# Fitting a minibinder to the helical face of HslV

A phenylalanine sits partway along a helix of HslV, the protease subunit of an ATP-dependent protease, offering its aromatic ring to a binding partner. Small alanine and threonine side chains lie toward the start of that helix, and a run of glutamates follows farther along. This was the site for a 65-residue minibinder with two helices and two strands.

Target sequence: MPVWHGTTILSVRRNGKVVVIGDGQVSMGQTVMKPNAKKVRRLGSEGQVIGGFAGATADAFTLFERLEAKLERHQGQLMRAAVELAKDWRTDKYLRNLEAMMIVADKDVTLILTGNGDVLEPENGVAAIGSGGNYALAAARALVDYEQDAETICRKAMAIAAEVCVYTNDRTTIEMLDSAS

Starting binder sequence: MTFAELQERAIVWARREYPEYTAEDDVRKLANRYIDFLFDVGGYTAEFGKDANGRSRLVVEPPDN

Every structure and binding effect here was computed, reflecting how a structure prediction model judged the interface, and none was measured.

In the starting model, the binder's Phe3, Phe39, Ala46 and Leu58 surrounded that ring, the target's Phe61. Each variant was built on the best design so far and compared with it.

## Variant 1: Leu58Asn

Replacing the binder's Leu58 with asparagine was predicted to destabilize the complex severely. From the second strand, the leucine had rested against the target's Phe61 and Glu65, with a backbone hydrogen bond to the latter. With asparagine, the model could not place the binder reliably. A polar amide is probably a poor substitute for a hydrocarbon covering an aromatic ring. Leu58 stayed.

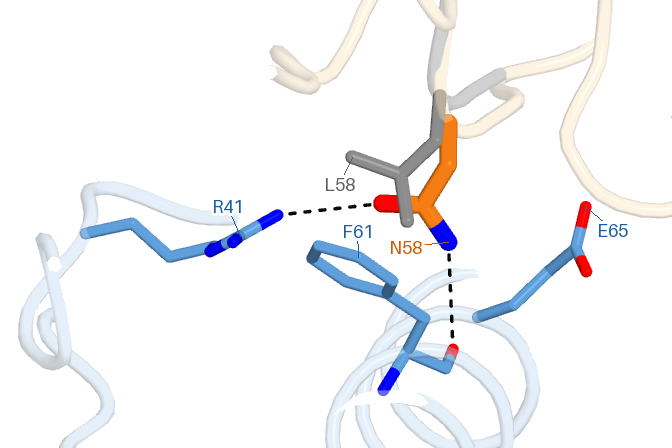
Leu58Asn near the target's Arg41, Phe61 and Glu65, with the old side chain in gray, the new one in orange and target residues in blue. Dashes in these pictures mark polar contacts in a single prediction; only those that persist from model to model count as bonds in the text.

## Variant 2: Phe48Leu

The Phe48Leu variant ranked lower. On the binder's first strand, Phe48 had spanned the target's Leu43, Phe64, Glu65 and Glu68, whereas leucine reached only Leu43 and Glu68. Both side chains are hydrophobic, so the smaller one likely suffered from its limited reach and the loss of aromatic contact with Phe64. The phenylalanine was retained.

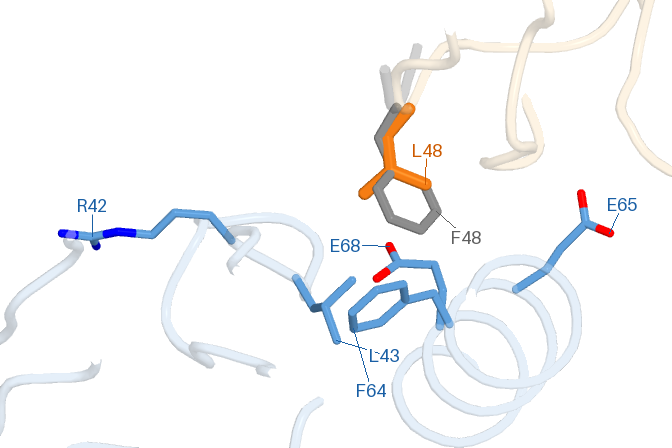
Phe48Leu with the target's Arg42, Leu43, Phe64, Glu65 and Glu68.

## Variant 3: Lys29Arg

Lys29Arg, in the binder's second helix, left the ranking essentially unchanged. The lysine had no lasting contact with HslV, and arginine only grazed the target's Tyr94. Nearby, the binder's Asp25 came to touch the target's Lys93. Exchanging long, positive side chains at the rim apparently mattered little, and the replacement was not kept.

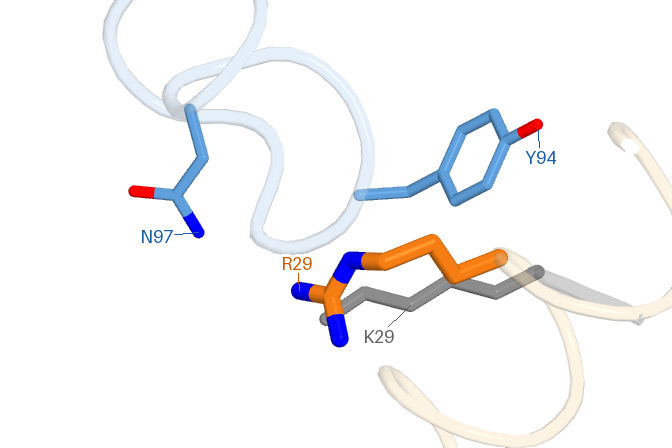
Lys29Arg beside the target's Tyr94 and Asn97.

## Variant 4: Ile35Leu and Phe37Glu

Together, Ile35Leu and Phe37Glu in the binder's second helix were predicted to stabilize the complex. Leucine sat against the target's Ala58, as isoleucine had, while neither residue at position 37 engaged HslV consistently. Elsewhere, the binder's Asn32 gained a hydrogen bond to the target's Asp59, and the binder's Asp25 met the target's Lys93.

Leucine generally suits a helix better than isoleucine, and glutamate tolerates water better than phenylalanine. Either could have helped, but they were not tested separately. Both were carried forward.

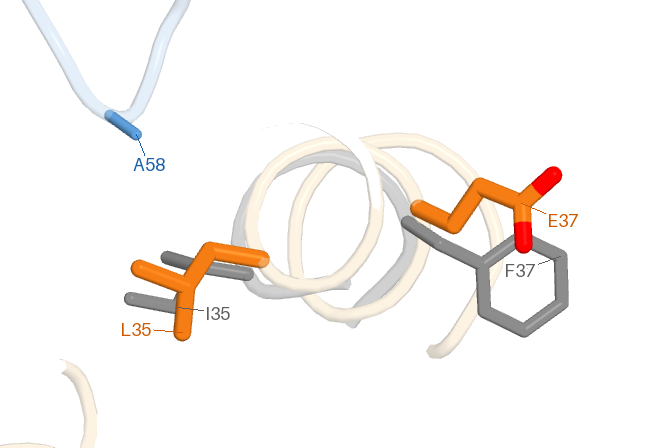
Ile35Leu and Phe37Glu, shown with the target's Ala58.

## Variant 5: Gly49Arg

With Gly49Arg in its first strand, the binder ranked higher. Neither residue held a contact with HslV, so any benefit seemed indirect. The binder's Lys50 gained a hydrogen bond to the backbone of the target's Ser45. The binder's Arg28 formed a salt bridge with the target's Asp92, though it also approached the similarly charged Arg66. Meanwhile, the binder's Ser56 lost a backbone hydrogen bond to the target's Glu72, and its Leu58 lost touch with the target's Glu65.

Glycine is flexible and forms strands poorly, so arginine may have steadied the sheet. This became the best design so far.

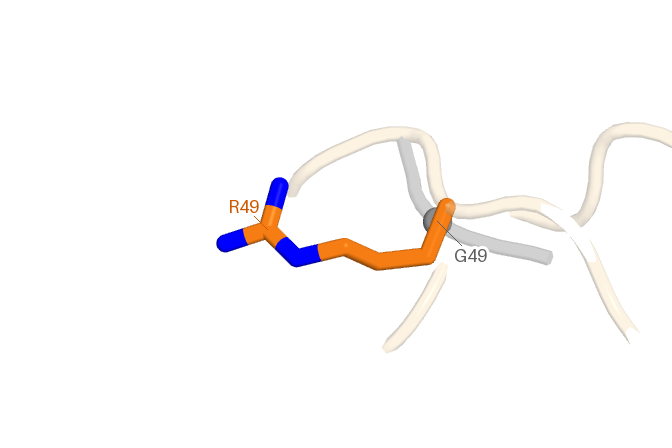
Gly49Arg, with no target residue close enough to be drawn.

## Variant 6: Arg28Asn

Arg28Asn ranked far lower. From the binder's second helix, arginine had reached the target's Asp92 and lain against Tyr94. Asparagine gave up both for a hydrogen bond to the backbone of the target's Lys93.

The surroundings rearranged too. The binder's Asp25 left the target's Tyr94 for a salt bridge with Arg96, and the hydrogen bonds from the binder's Asn32 to Asp59 and Lys50 to Ser45 disappeared. Asparagine may have been too short to preserve the fit around the tyrosine. Arg28 remained.

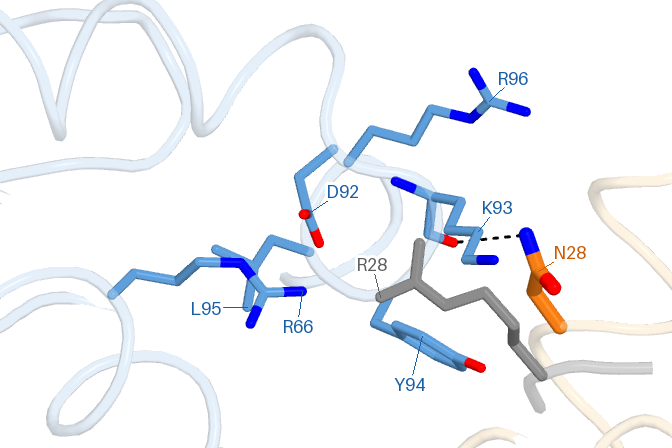
Arg28Asn among the target's Arg66, Asp92, Lys93, Tyr94, Leu95 and Arg96.

## Variant 7: Lys29Arg

Tried on the updated binder, Lys29Arg made no appreciable difference to predicted stability. By now the lysine already leaned on the target's Tyr94, and arginine did the same. Either long side chain could apparently supply that contact, and lysine stayed.

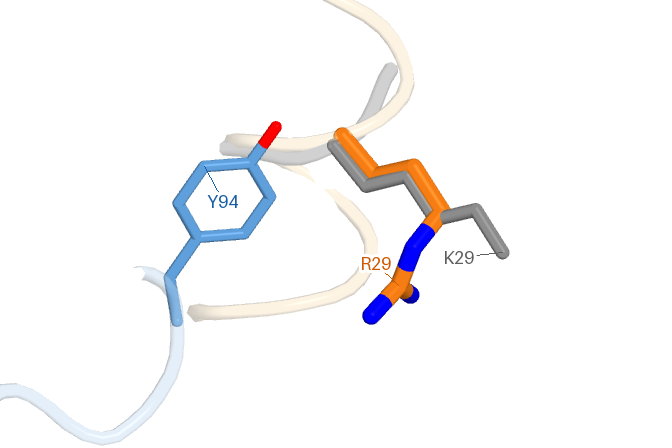
Lys29Arg next to the target's Tyr94.

## Variant 8: Arg57Gln

The replacement Arg57Gln, on the binder's second strand, was predicted to destabilize the complex. Neither side chain had a persistent partner on HslV, so direct contacts did not explain the result. Losing a positive charge near the target's glutamate-rich helix is one possible reason. The arginine was kept.

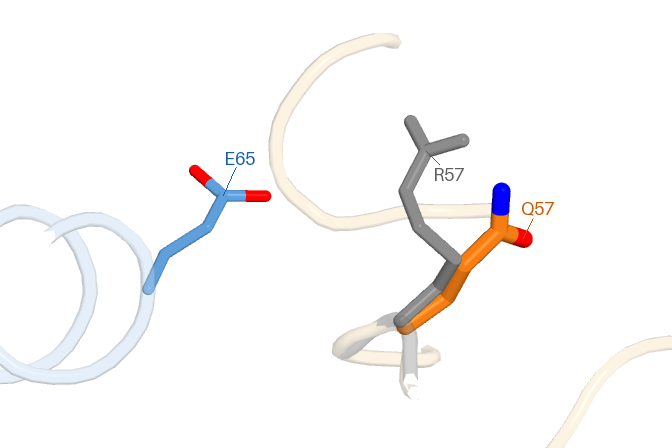
Arg57Gln with the target's Glu65.

## Variant 9: Phe39Leu

Changing the binder's Phe39 to leucine lowered the ranking. Leucine preserved this helical position's contacts with the target's Thr57 and Phe61 and its backbone hydrogen bond to Lys34, and it even added Ala58. However, the binder's Glu47 lost its salt bridge to the target's Arg41. A broad, flat ring may fit against Phe61 better than a branched side chain does, even when both touch it. Phe39 was retained.

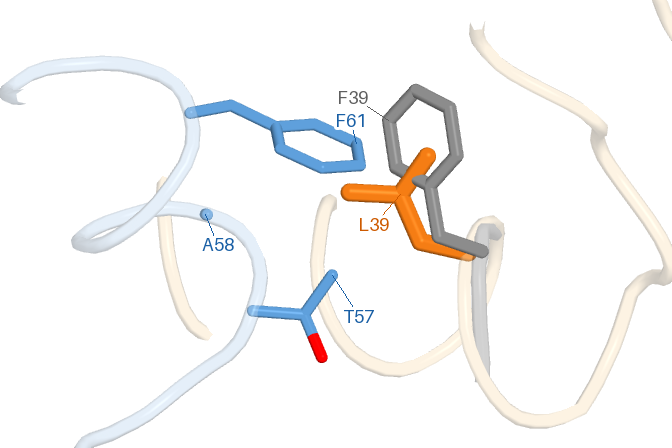
Phe39Leu against the target's Thr57, Ala58 and Phe61.

## Variant 10: Phe39Met and Val41Lys

A large predicted destabilization followed when Phe39Met was combined with Val41Lys in the binder's second helix. Phe39 had covered the target's Thr57 and Phe61, while Val41 had only brushed its Met33. The variant yielded no trustworthy bound arrangement. Losing the ring could have hurt, as it seemed to with leucine, but the new charge at position 41 could also have contributed. Neither replacement was adopted.

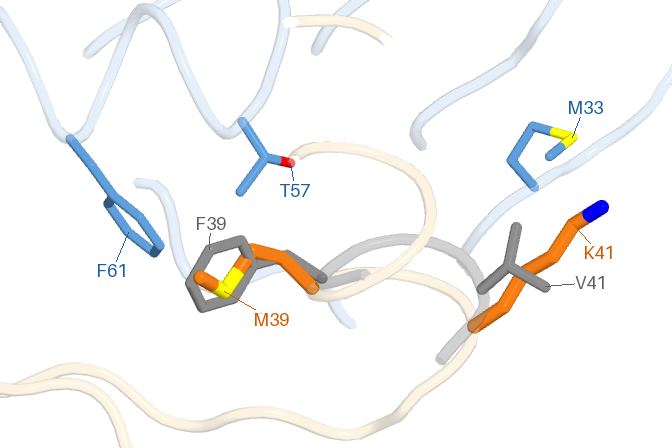
Phe39Met and Val41Lys with the target's Met33, Thr57 and Phe61.

## Variant 11: Arg28Glu

Arg28Glu sent the binder far down the ranking. Glutamate still touched the target's Tyr94, but the salt bridge to Asp92 was gone. The binder's Asn32 also lost its hydrogen bond to the target's Asp59, and its Phe48 drew away from the target's Glu65. A negative charge near Asp92 was probably unfavorable, even with the target's Arg66 close by. The arginine stayed.

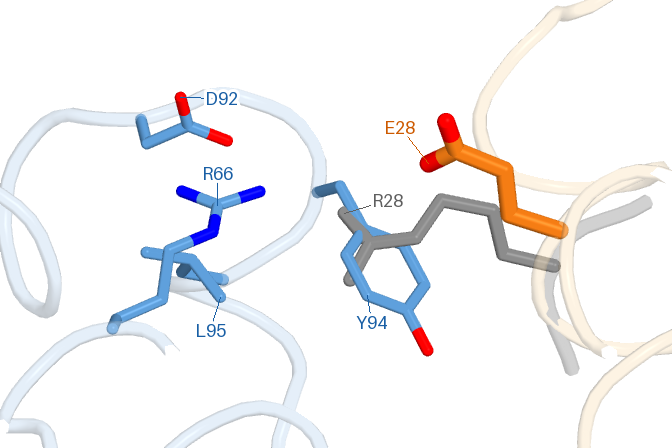
Arg28Glu near the target's Arg66, Asp92, Tyr94 and Leu95.

## Variant 12: Ala4Met

Ala4Met, in the binder's first helix, was predicted to destabilize the complex. Alanine had just skimmed the target's Glu65, and methionine made fuller contact. Farther away, the binder's Arg28 traded its salt bridge with the target's Asp92 for a hydrogen bond to Tyr94, while the binder's Asp25 left that tyrosine and bonded to the target's Asn97. The extra bulk may have nudged the binder into a less favorable position. Ala4 was kept.

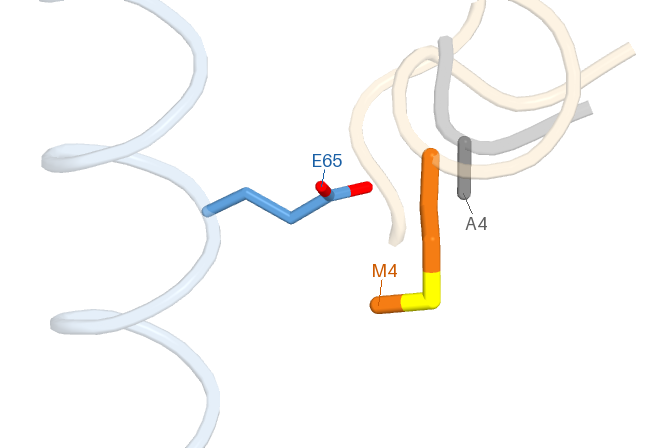
Ala4Met beside the target's Glu65.

## Variant 13: Asp36Glu

Lengthening the binder's Asp36 to glutamate produced a variant that ranked lower. From the second helix, aspartate had hydrogen-bonded to the backbone of the target's Thr57 and Ala58. Glutamate kept those bonds and also pressed against Ala56, Thr57 and Ala58, while the binder's Asn32 shifted from the target's Ala58 to Tyr94.

Short acidic side chains are well suited to the exposed backbone amides at the start of a helix. The additional carbon probably brought crowding or unwanted flexibility, and the aspartate remained.

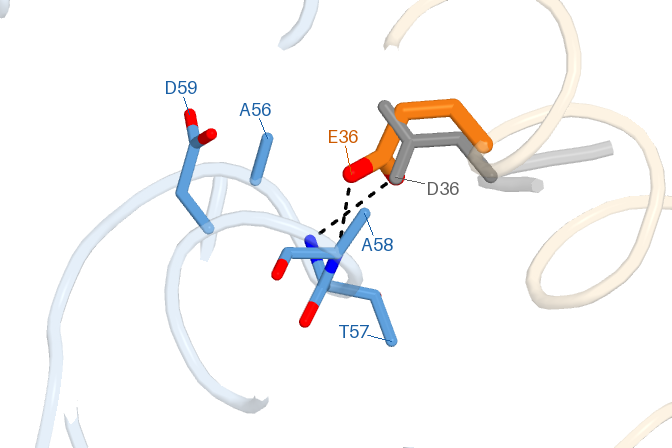
Asp36Glu at the target's Ala56, Thr57, Ala58 and Asp59.

## Variant 14: Ser56Asn

Ser56Asn, on the binder's second strand, was predicted to stabilize the complex. Like serine, asparagine touched and hydrogen-bonded to the target's Glu68. The neighboring binder residue, Arg57, now formed a salt bridge with the target's Glu72. The binder's Phe3 and Ala4 both engaged the target's Glu65, the latter through a backbone hydrogen bond.

In exchange, the binder's Phe39 lost its bond to the target's Lys34, and its Asp40 and Phe48 lost contact with the target's Trp4 and Glu65, respectively. The longer amide may have let the binder settle better along the acidic helix. This became the best design so far.

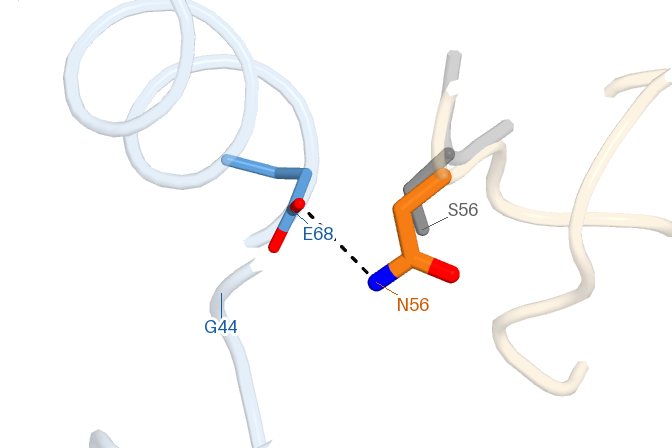
Ser56Asn with the target's Gly44 and Glu68.

## Variant 15: Trp13Arg and Arg28Gln

The binder carrying Trp13Arg and Arg28Gln ranked about level with the best design so far. Position 13, in the first helix, stayed out of regular contact with HslV. Gln28 kept touching the target's Tyr94, losing both the salt bridge to Asp92 and the like-charge encounter with Arg66. The binder's Phe39 regained its backbone bond to the target's Lys34.

The salt bridge therefore seemed dispensable in this setting. Glutamine is longer than asparagine and lacks glutamate's charge, which could explain the tolerance, although Arg13 or the previously adopted Asn56 might have compensated. Neither replacement was carried forward.

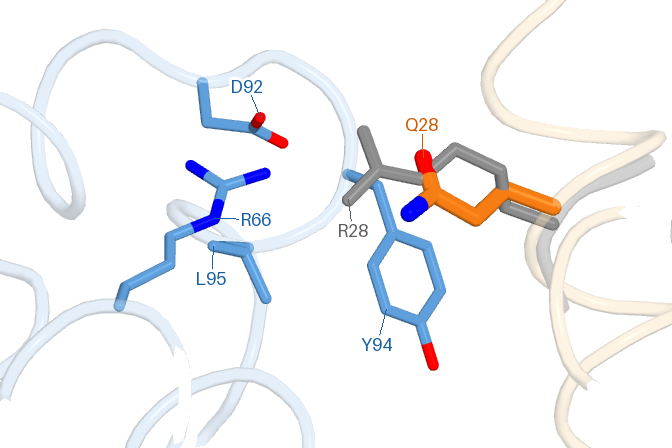
Arg28Gln near the target's Arg66, Asp92, Tyr94 and Leu95.

## Variant 16: Asp25His

Predicted stability held roughly steady with Asp25His in the binder's second helix. Histidine lay against the target's Lys93 and Tyr94, just as aspartate had, and the binder's Phe39 recovered its backbone bond to the target's Lys34. This peripheral position did not appear to need a negative charge. With no clear gain, Asp25 stayed.

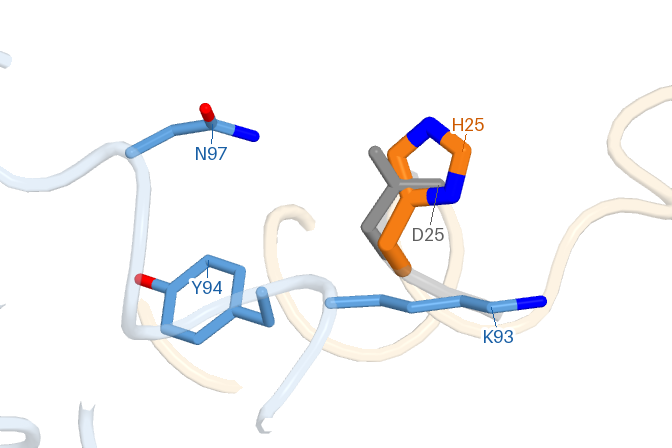
Asp25His with the target's Lys93, Tyr94 and Asn97.

## Variant 17: Leu35Asn and Leu58Ile

Pairing Leu35Asn with Leu58Ile in the binder was predicted to destabilize the complex greatly. Leu35 had covered the target's Ala58, and Leu58 had rested on the target's Phe61 and Glu65. After both changes, the model found no dependable binding position. One replacement put a polar group at a hydrophobic contact, and the other changed the branching beside the target's ring, so either or both could have been responsible. Both leucines were retained.

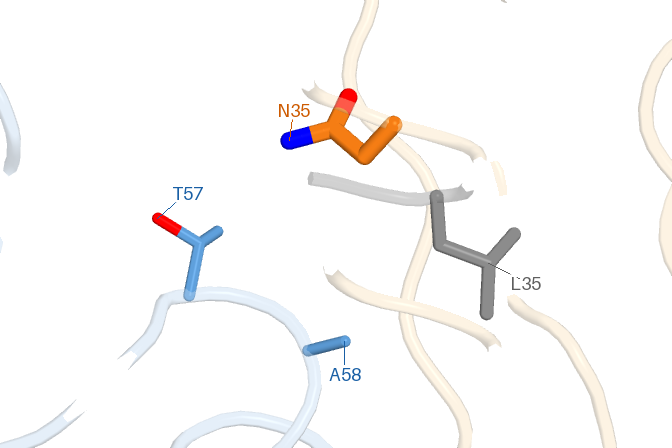
Leu35Asn, with the variant laid onto the earlier design's pose, beside the target's Thr57 and Ala58.

## The final design

The overall best was variant 14, which carried Ile35Leu, Phe37Glu, Gly49Arg and Ser56Asn. It ranked far higher than the starting binder, and its interface was predicted with confidence.

Final binder sequence: MTFAELQERAIVWARREYPEYTAEDDVRKLANRYLDELFDVGGYTAEFRKDANGRNRLVVEPPDN

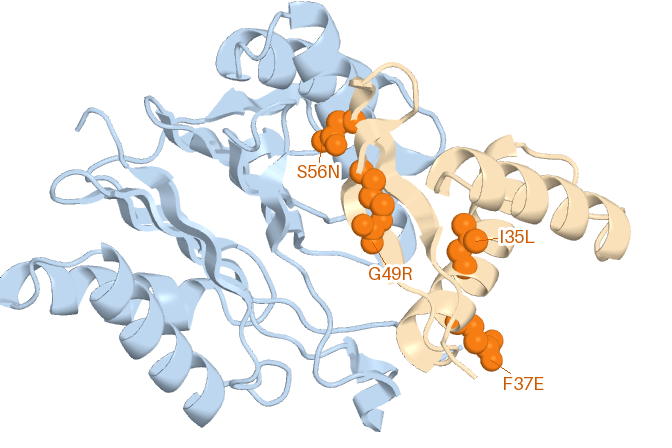
The whole final complex, with the target in pale blue, the binder in pale orange and side chains that differ from the start as orange spheres.

## What HslV wants from a binder

The predictions favored a hydrophobic center around the target's Phe61, supplied by the binder's Phe3, Phe39, Ala46 and Leu58. Beside it, the binder's Leu35 covered the target's Ala58, and its Phe48 reached the target's Leu43 and Phe64. Aromatic rings were preferred to leucine at binder positions 39 and 48, and leucine to asparagine at 58.

Around that center, the models favored polar side chains of the right length: the binder's Asp36 at the backbone of the target's Thr57 and Ala58, and its Asn56 at the target's Glu68. Charges were paired as well, with the binder's Arg57 at the target's Glu72 and its Glu47 at the target's Lys38 and Arg41. Binder position 28, beside the target's Asp92 and Tyr94, suited arginine and possibly glutamine. Positions 25 and 29 tolerated the alternatives tried, and arginine was preferred to glycine at 49 without touching the target.

The predictions argued against shrinking the central rings, making the hydrophobic contacts polar, placing asparagine or glutamate at binder position 28, and adding bulk at positions 4 and 36, where more contact came with a lower ranking.